# Designing a minibinder against a Bacteroides peptidase-domain protein

The target is the peptidase S24/S26A/S26B/S26C domain-containing protein from Bacteroides.

Target sequence: MTESKVIAFSIEGDSMDNGSNESLPQGCYVFVEAYSIDNFKSSITSKPDDFWVIKTKDGYLVKQVTGYVEEDAVQCHSLNPKYQDYIIKLEDIISVYLVTARQSKIVRHFGWGSAK

Starting binder sequence: ENEFELTADPEKKKAEKVFYNSKGEKHTYVITFDDKEKEFYLEEYDENGNLLFAGEVPPGTTLLGKAQ

This is the structural model for those sequences.
């Protein structure tokens, strides 16, 4: 049982925060599954509401992926309406991860009295 | 522009990493192993030592950084 690797990211900023219970607020953590680019391409049409972490040369992004553009790019959507959709070329994607779970920020002790 | 790695390694009781966020603020990430419960805990602290996050993580969990 040494092959199961769990990858996590902390969420920075408010691009995926729309106030709903389904959204990703600043400081929460997500757990992810790494996808090959080929598996990503075959998966996005069936997962329009899922969240993806996408690595490019500029760092990690977290977005919904809502469709293809001309078979060589994907449209990315931020849940926060202050942010506009944009396009990422598949050739610019270094790695991609499907978000499979999230964990809310915890700022308090576990029970009565002492902090953790 | 390098990302960081911090892994929940069962052979280590504690692993720690300091990372400066996009605003230049220092954050400290700590993974500890509780021998009694056999569980890993991830904690994040701000530059003043305030706890920003605490939670259990699976063995072998690797934090790769921040996603925007």

All structures and binding outcomes described here come from computation, not measurement.

## Step 1: L52P and L64E

What happens when the binder's Leu52 (strand 5) becomes proline and its Leu64 (strand 6) becomes glutamate?

Result: Predicted binding is far weaker, so the starting design remains the running best. Leu64 lies against target Ile7, Phe9 and Tyr97, while Leu52 only grazes target Ile106. The variant cannot be placed reliably on the target. A charge in that hydrophobic patch is probably costly, and proline may also distort strand 5.

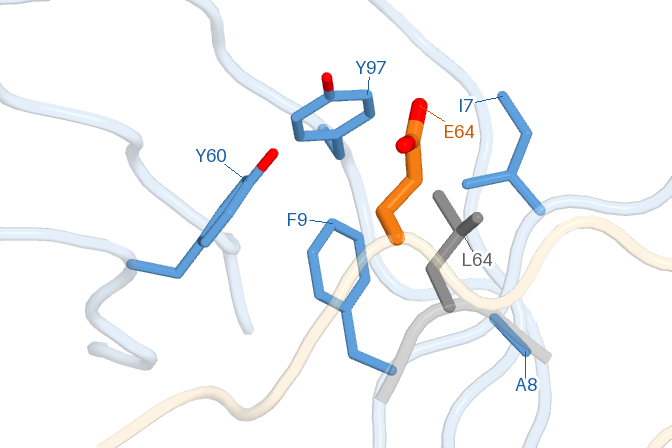
L64E with target Ile7, Phe9 and Tyr97, showing the old side chain in gray, the new one in orange and target residues in blue. Here and below, any dashes link polar atoms that lie close in one sampled model; the text follows the consensus of the predictions, so the two can differ.

## Step 2: E44Q and A54F

How does the binder fare with glutamine at 44 (strand 4) and phenylalanine at 54 (strand 5)?

Result: It underperforms the running best in silico. Gln44 keeps Glu44's hydrogen bond to target Tyr29 and adds packing there. Phe54 brushes target Val107, where alanine brushed Gln103, Ile106 and Phe110. Lost charge or added bulk could be responsible.

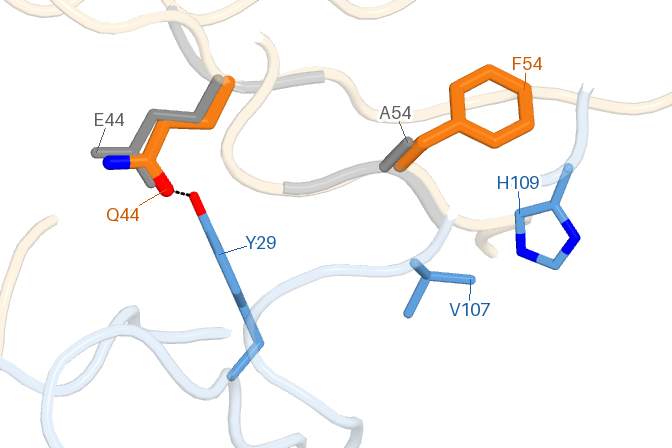
A54F and E44Q with target Tyr29, Val107 and His109.

## Step 3: E44D and F53N

What if binder Glu44 shortens to aspartate while Phe53 (strand 5) becomes asparagine?

Result: Computed binding goes down. Asp44 loses the hydrogen bond to target Tyr29. Asn53 trades phenylalanine's packing against target Tyr29 and Gln103 for contacts with Gly27 and Lys105. Binder Leu63 also leaves target Tyr29, suggesting that uncovering this ring is costly.

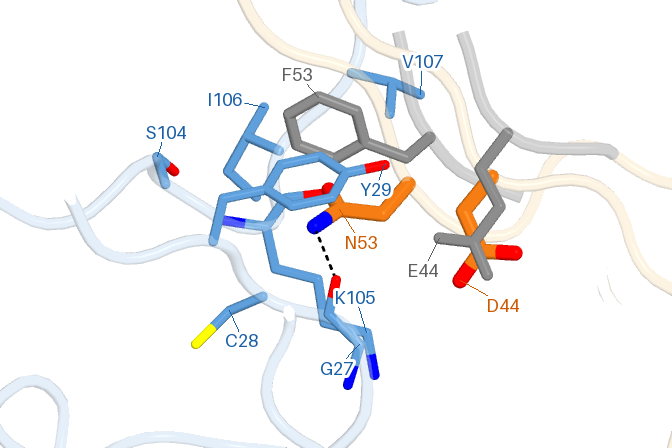
F53N and E44D with target Gly27, Tyr29 and Lys105.

## Step 4: N21Y and L52Y

What do tyrosines do at binder positions 21 (strand 2) and 52?

Result: Predicted affinity is about the same, and neither replacement is kept. Tyr21 meets target Glu12, where asparagine had no stable contact. Tyr52 hydrogen-bonds to target Gln26 and rests against Lys105. These polar partners may be served equally well by water.

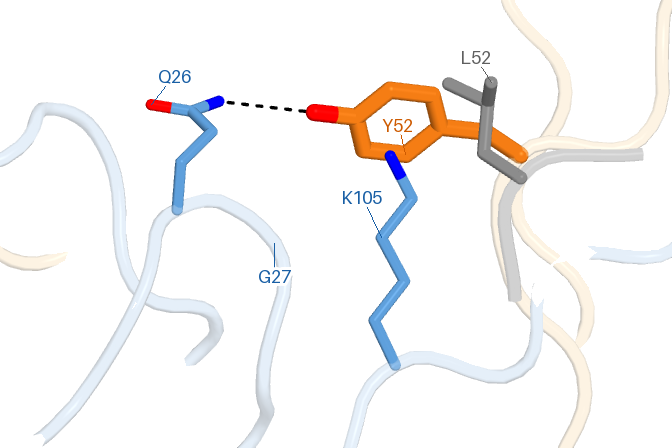
L52Y with target Gln26, Gly27 and Lys105.

## Step 5: E56S and L63I

How do serine at binder position 56 (strand 5) and isoleucine at 63 (strand 6) compare?

Result: The predicted effect is neutral, so the starting design stays. Ser56 makes a backbone hydrogen bond to target Gln103, which glutamate only grazed. Ile63 keeps leucine's contact with target Ala8 but loses Phe9 and Tyr29. The changes may cancel, or both may matter little.

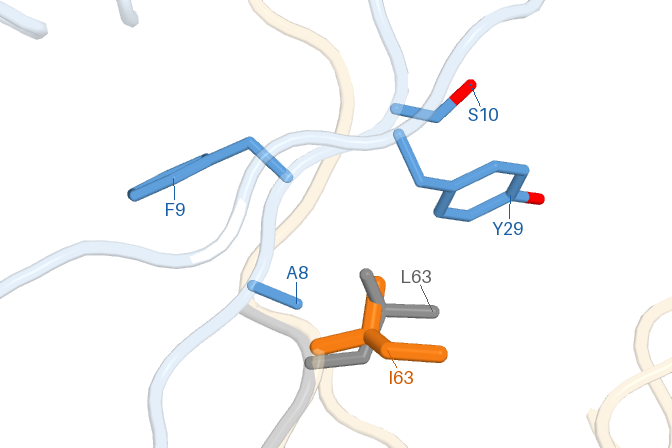
L63I with target Ala8, Phe9 and Tyr29.

## Step 6: E1Q and K66P

What follows when two binder loop residues, Glu1 and Lys66, become glutamine and proline?

Result: Predicted binding is stronger, and both replacements enter the running best. Position 1 has no lasting target contact either way, and Pro66 lies against target Glu12 as lysine did. Binder Asn21 and Leu64 gain packing against target Glu12 and Tyr60, respectively, although binder Gly65 loses its backbone bond to target Ser10. Proline may hold the loop in a favorable shape, but its effect is not isolated.

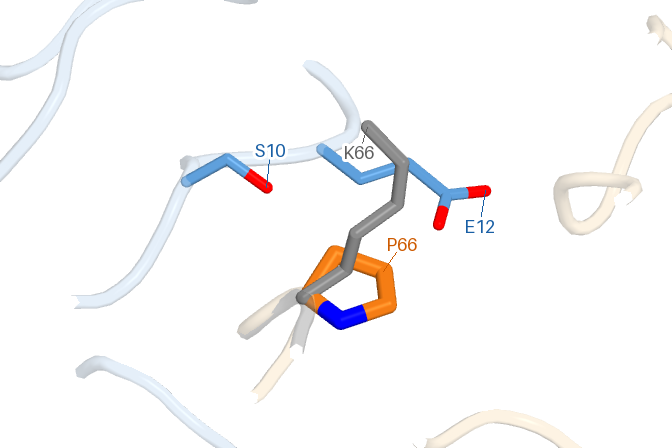
K66P with target Ser10 and Glu12.

## Step 7: Y29S and L63I

What if the binder's own Tyr29 (strand 3) becomes serine alongside L63I?

Result: Predicted affinity is lower than the running best's. Ser29 loses tyrosine's faint contacts with target Ser10 and Tyr29, and Ile63 merely skims target Ala8. Binder Pro58 and Ala67 lose packing against target Val6 and Val53, respectively. Since L63I is tolerated in step 5, the missing ring may help support the binder's fold, though the backgrounds differ.

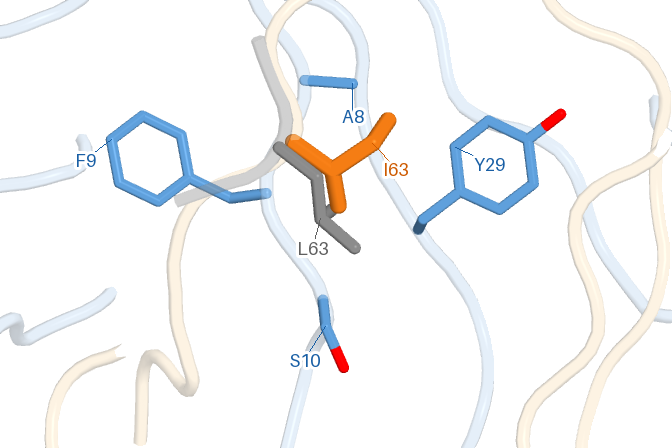
L63I with target Ala8, Phe9, Ser10 and Tyr29.

## Step 8: S22K and Q68W

How do lysine at 22 and tryptophan at 68 perform in the binder's loops?

Result: Computed binding holds level, and neither is carried forward. Lys22 gives up serine's hydrogen bonds to target Glu12, while binder Asn21 gains one. Trp68 retains glutamine's packing against target Glu12 and backbone bonds to Tyr60 and Val62, adding one to Lys63. Position 68 may therefore work mainly through its backbone.

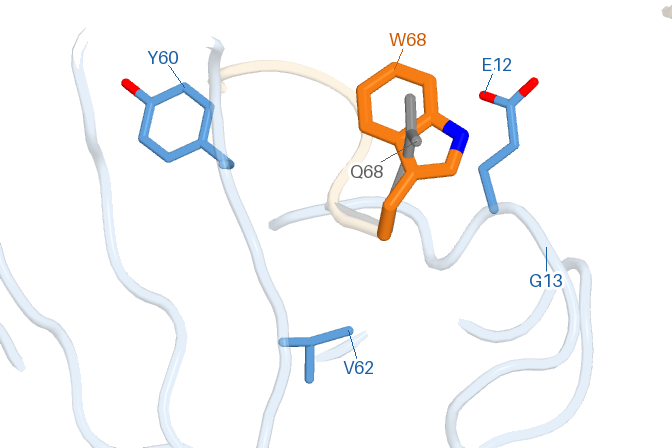
Q68W with target Glu12, Tyr60 and Val62.

## Step 9: F53W and G65I

What comes of enlarging binder Phe53 to tryptophan and Gly65 (strand 6) to isoleucine?

Result: The predicted effect is negative. Trp53 covers target Tyr29 and Gln103 as phenylalanine does. Ile65 presses against target Tyr60, which glycine hardly reaches, and binder Gln68 exchanges its backbone bond to target Val62 for one to Ser15. Bulk at 65 may displace the binder's tail, though tryptophan could share the blame.

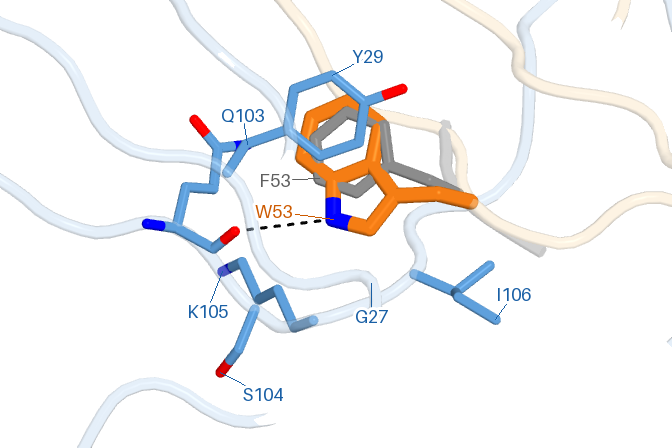
F53W with target Tyr29 and Gln103.

## Step 10: A54Y and G55M

What happens when the binder's small strand 5 residues Ala54 and Gly55 become tyrosine and methionine?

Result: The variant outperforms the running best in silico and takes its place. Tyr54 trades alanine's backbone bond with target Val107 for packing against Ala115. Where glycine only grazed target Val107, Met55 reaches Phe31 and Gln103. Binder Phe53 also gains target Ser104. Flexible, nonpolar methionine plausibly fills space beside the target's Phe31 ring, but either replacement could supply the benefit.

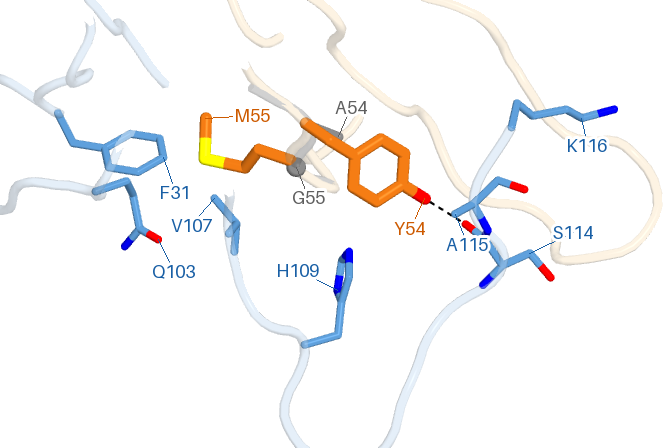
A54Y and G55M with target Phe31, Gln103, Val107 and Ala115.

## Step 11: G65S and P66L

How does the binder respond to serine at 65 and leucine at 66, where strand 6 meets the tail?

Result: Computed binding goes down sharply. Ser65 turns glycine's light contacts into packing against target Phe9 and Tyr60 and a backbone bond with Ser10. Leu66 keeps target Glu12 and adds Ser10, while binder Asn2 loses its hydrogen bond to target Asp58. The contacts hardly explain so large a drop; glycine and proline may favor a backbone shape that suits this site.

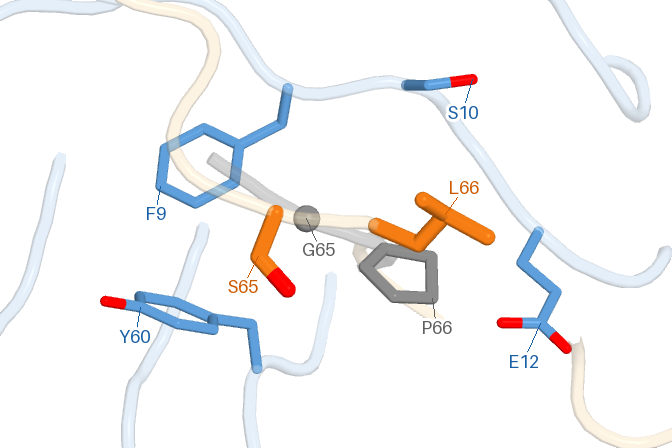
G65S and P66L with target Phe9, Ser10, Glu12 and Tyr60.

## Step 12: S22D and E56S

What if the binder gains an acid at loop position 22 and loses one at strand position 56?

Result: Predicted binding is essentially unchanged, and the running best stands. Asp22 loses serine's hydrogen bonds to target Glu12, but binder Asn21 forms one, perhaps compensating. Ser56 brushes target Phe110 and Trp112, where glutamate had no persistent contact.

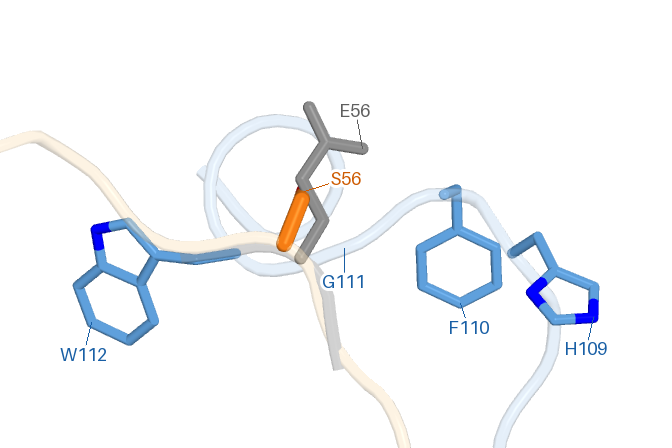
E56S with target Phe110 and Trp112.

## Step 13: E44H and L52Y

What does histidine at binder position 44 do when paired with tyrosine at 52?

Result: The pair has lower predicted affinity. His44 preserves the hydrogen bond to target Tyr29, and Tyr52 settles against target Gly27 and Lys105, replacing leucine's glancing contacts. Binder Ser22 loses its bonds to target Glu12 as binder Asn21 gains one. Because L52Y is tolerated in step 4, suspicion falls on losing Glu44.

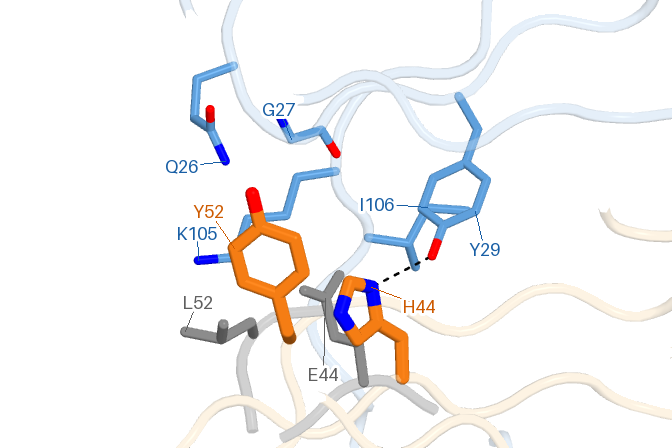
L52Y and E44H with target Gly27, Tyr29 and Lys105.

## Step 14: T62I and P66K

What happens when binder Thr62 (strand 6) becomes isoleucine and position 66 returns to lysine?

Result: Predicted binding is weaker. Ile62 keeps the backbone bonds to target Val6 and Ala8 and adds contact with Lys5. Lys66 still meets target Glu12 and hydrogen-bonds to Ser10, but binder Ala67 loses target Tyr60. This fits a shaping role for proline, without excluding a cost from isoleucine.

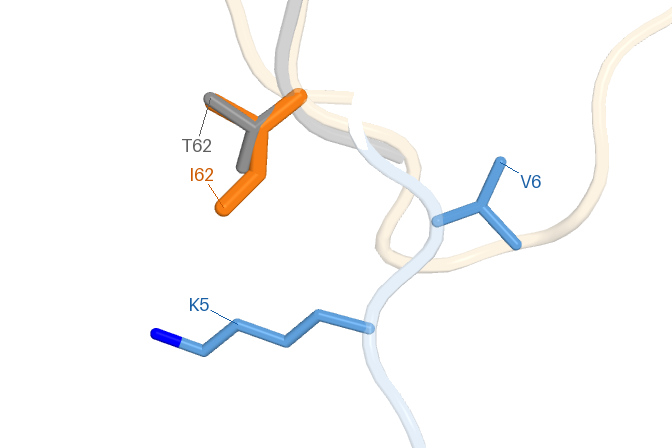
T62I with target Lys5 and Val6.

## Step 15: F19L and E43L

How do leucines fare at binder positions 19 (strand 2) and 43 (strand 4)?

Result: This design underperforms in silico. Leu19 loses phenylalanine's marginal contact with target Glu12, and neither residue at 43 engages the target consistently. Binder Asn2 loses its bond to target Asp58, while binder Glu3 gains target Gly59. The cause is unclear and may lie within the binder's fold.

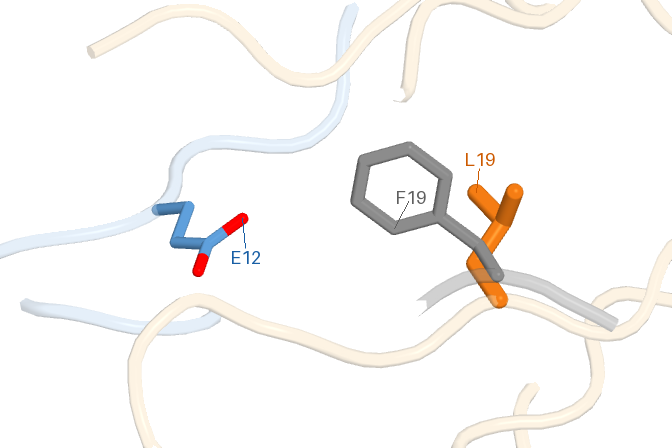
F19L with target Glu12.

## Step 16: F19W and E56Y

What about tryptophan at binder position 19 and tyrosine at 56?

Result: Computed binding stays about level, and neither replacement is kept. Trp19 meets target Glu12 more fully than phenylalanine, while Tyr56, like glutamate, finds no stable target partner. Any gain may be offset as binder Ser22 loses its bonds to target Glu12 and binder Ala67 loses target Tyr60.

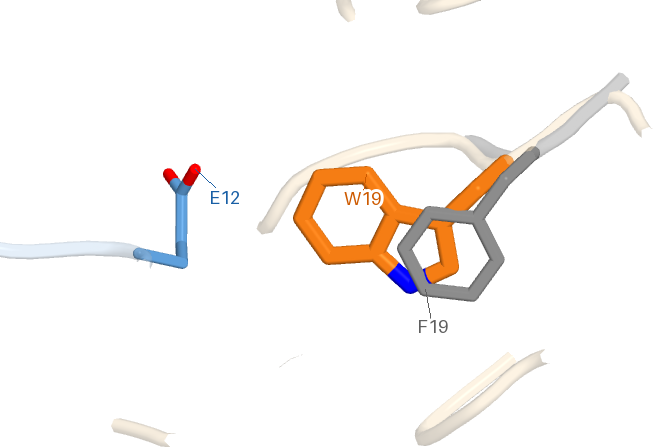
F19W with target Glu12.

## The overall best: E1Q, A54Y, G55M and K66P

The step 10 design ranks highest, with far stronger predicted binding than the start.

Final binder sequence: QNEFELTADPEKKKAEKVFYNSKGEKHTYVITFDDKEKEFYLEEYDENGNLLFYMEVPPGTTLLGPAQ

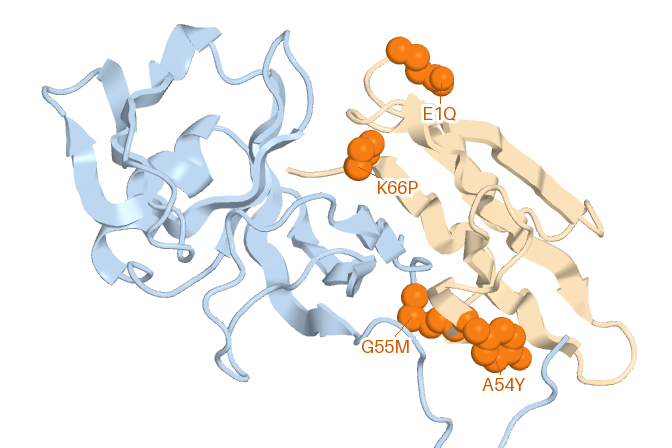
The final complex, with the target pale blue, the binder pale orange and side chains that differ from the start as orange spheres.

## What this target wants from a binder

The predictions favor a strand and tail, binder positions 62 to 68, that make backbone hydrogen bonds with target Val6, Ala8, Ser10, Glu12, Tyr60 and Val62. Nonpolar binder Leu63, Leu64 and Ala67 cover the patch around target Phe9, with glycine preferred at 65 and proline at 66.

They also favor surrounding target Tyr29 with the binder's hydrophobic Leu42, aromatic Phe53 and acidic Glu44. Binder Tyr54 and Met55 together extend the packing to target Ala115, Phe31 and Gln103. Binder Glu3 adds a salt bridge to target Lys55, although its contribution is untested.

The predictions disfavor variants that put proline at binder position 52 with a charge at 64, give 65 a side chain, or replace Glu44, Phe53 or Pro66. Shrinking the binder's aromatics at 19 and 29 also accompanies weaker predicted binding, whereas 22, 56 and 68 appear tolerant. Because every replacement comes in a pair, these single-position preferences remain inferences.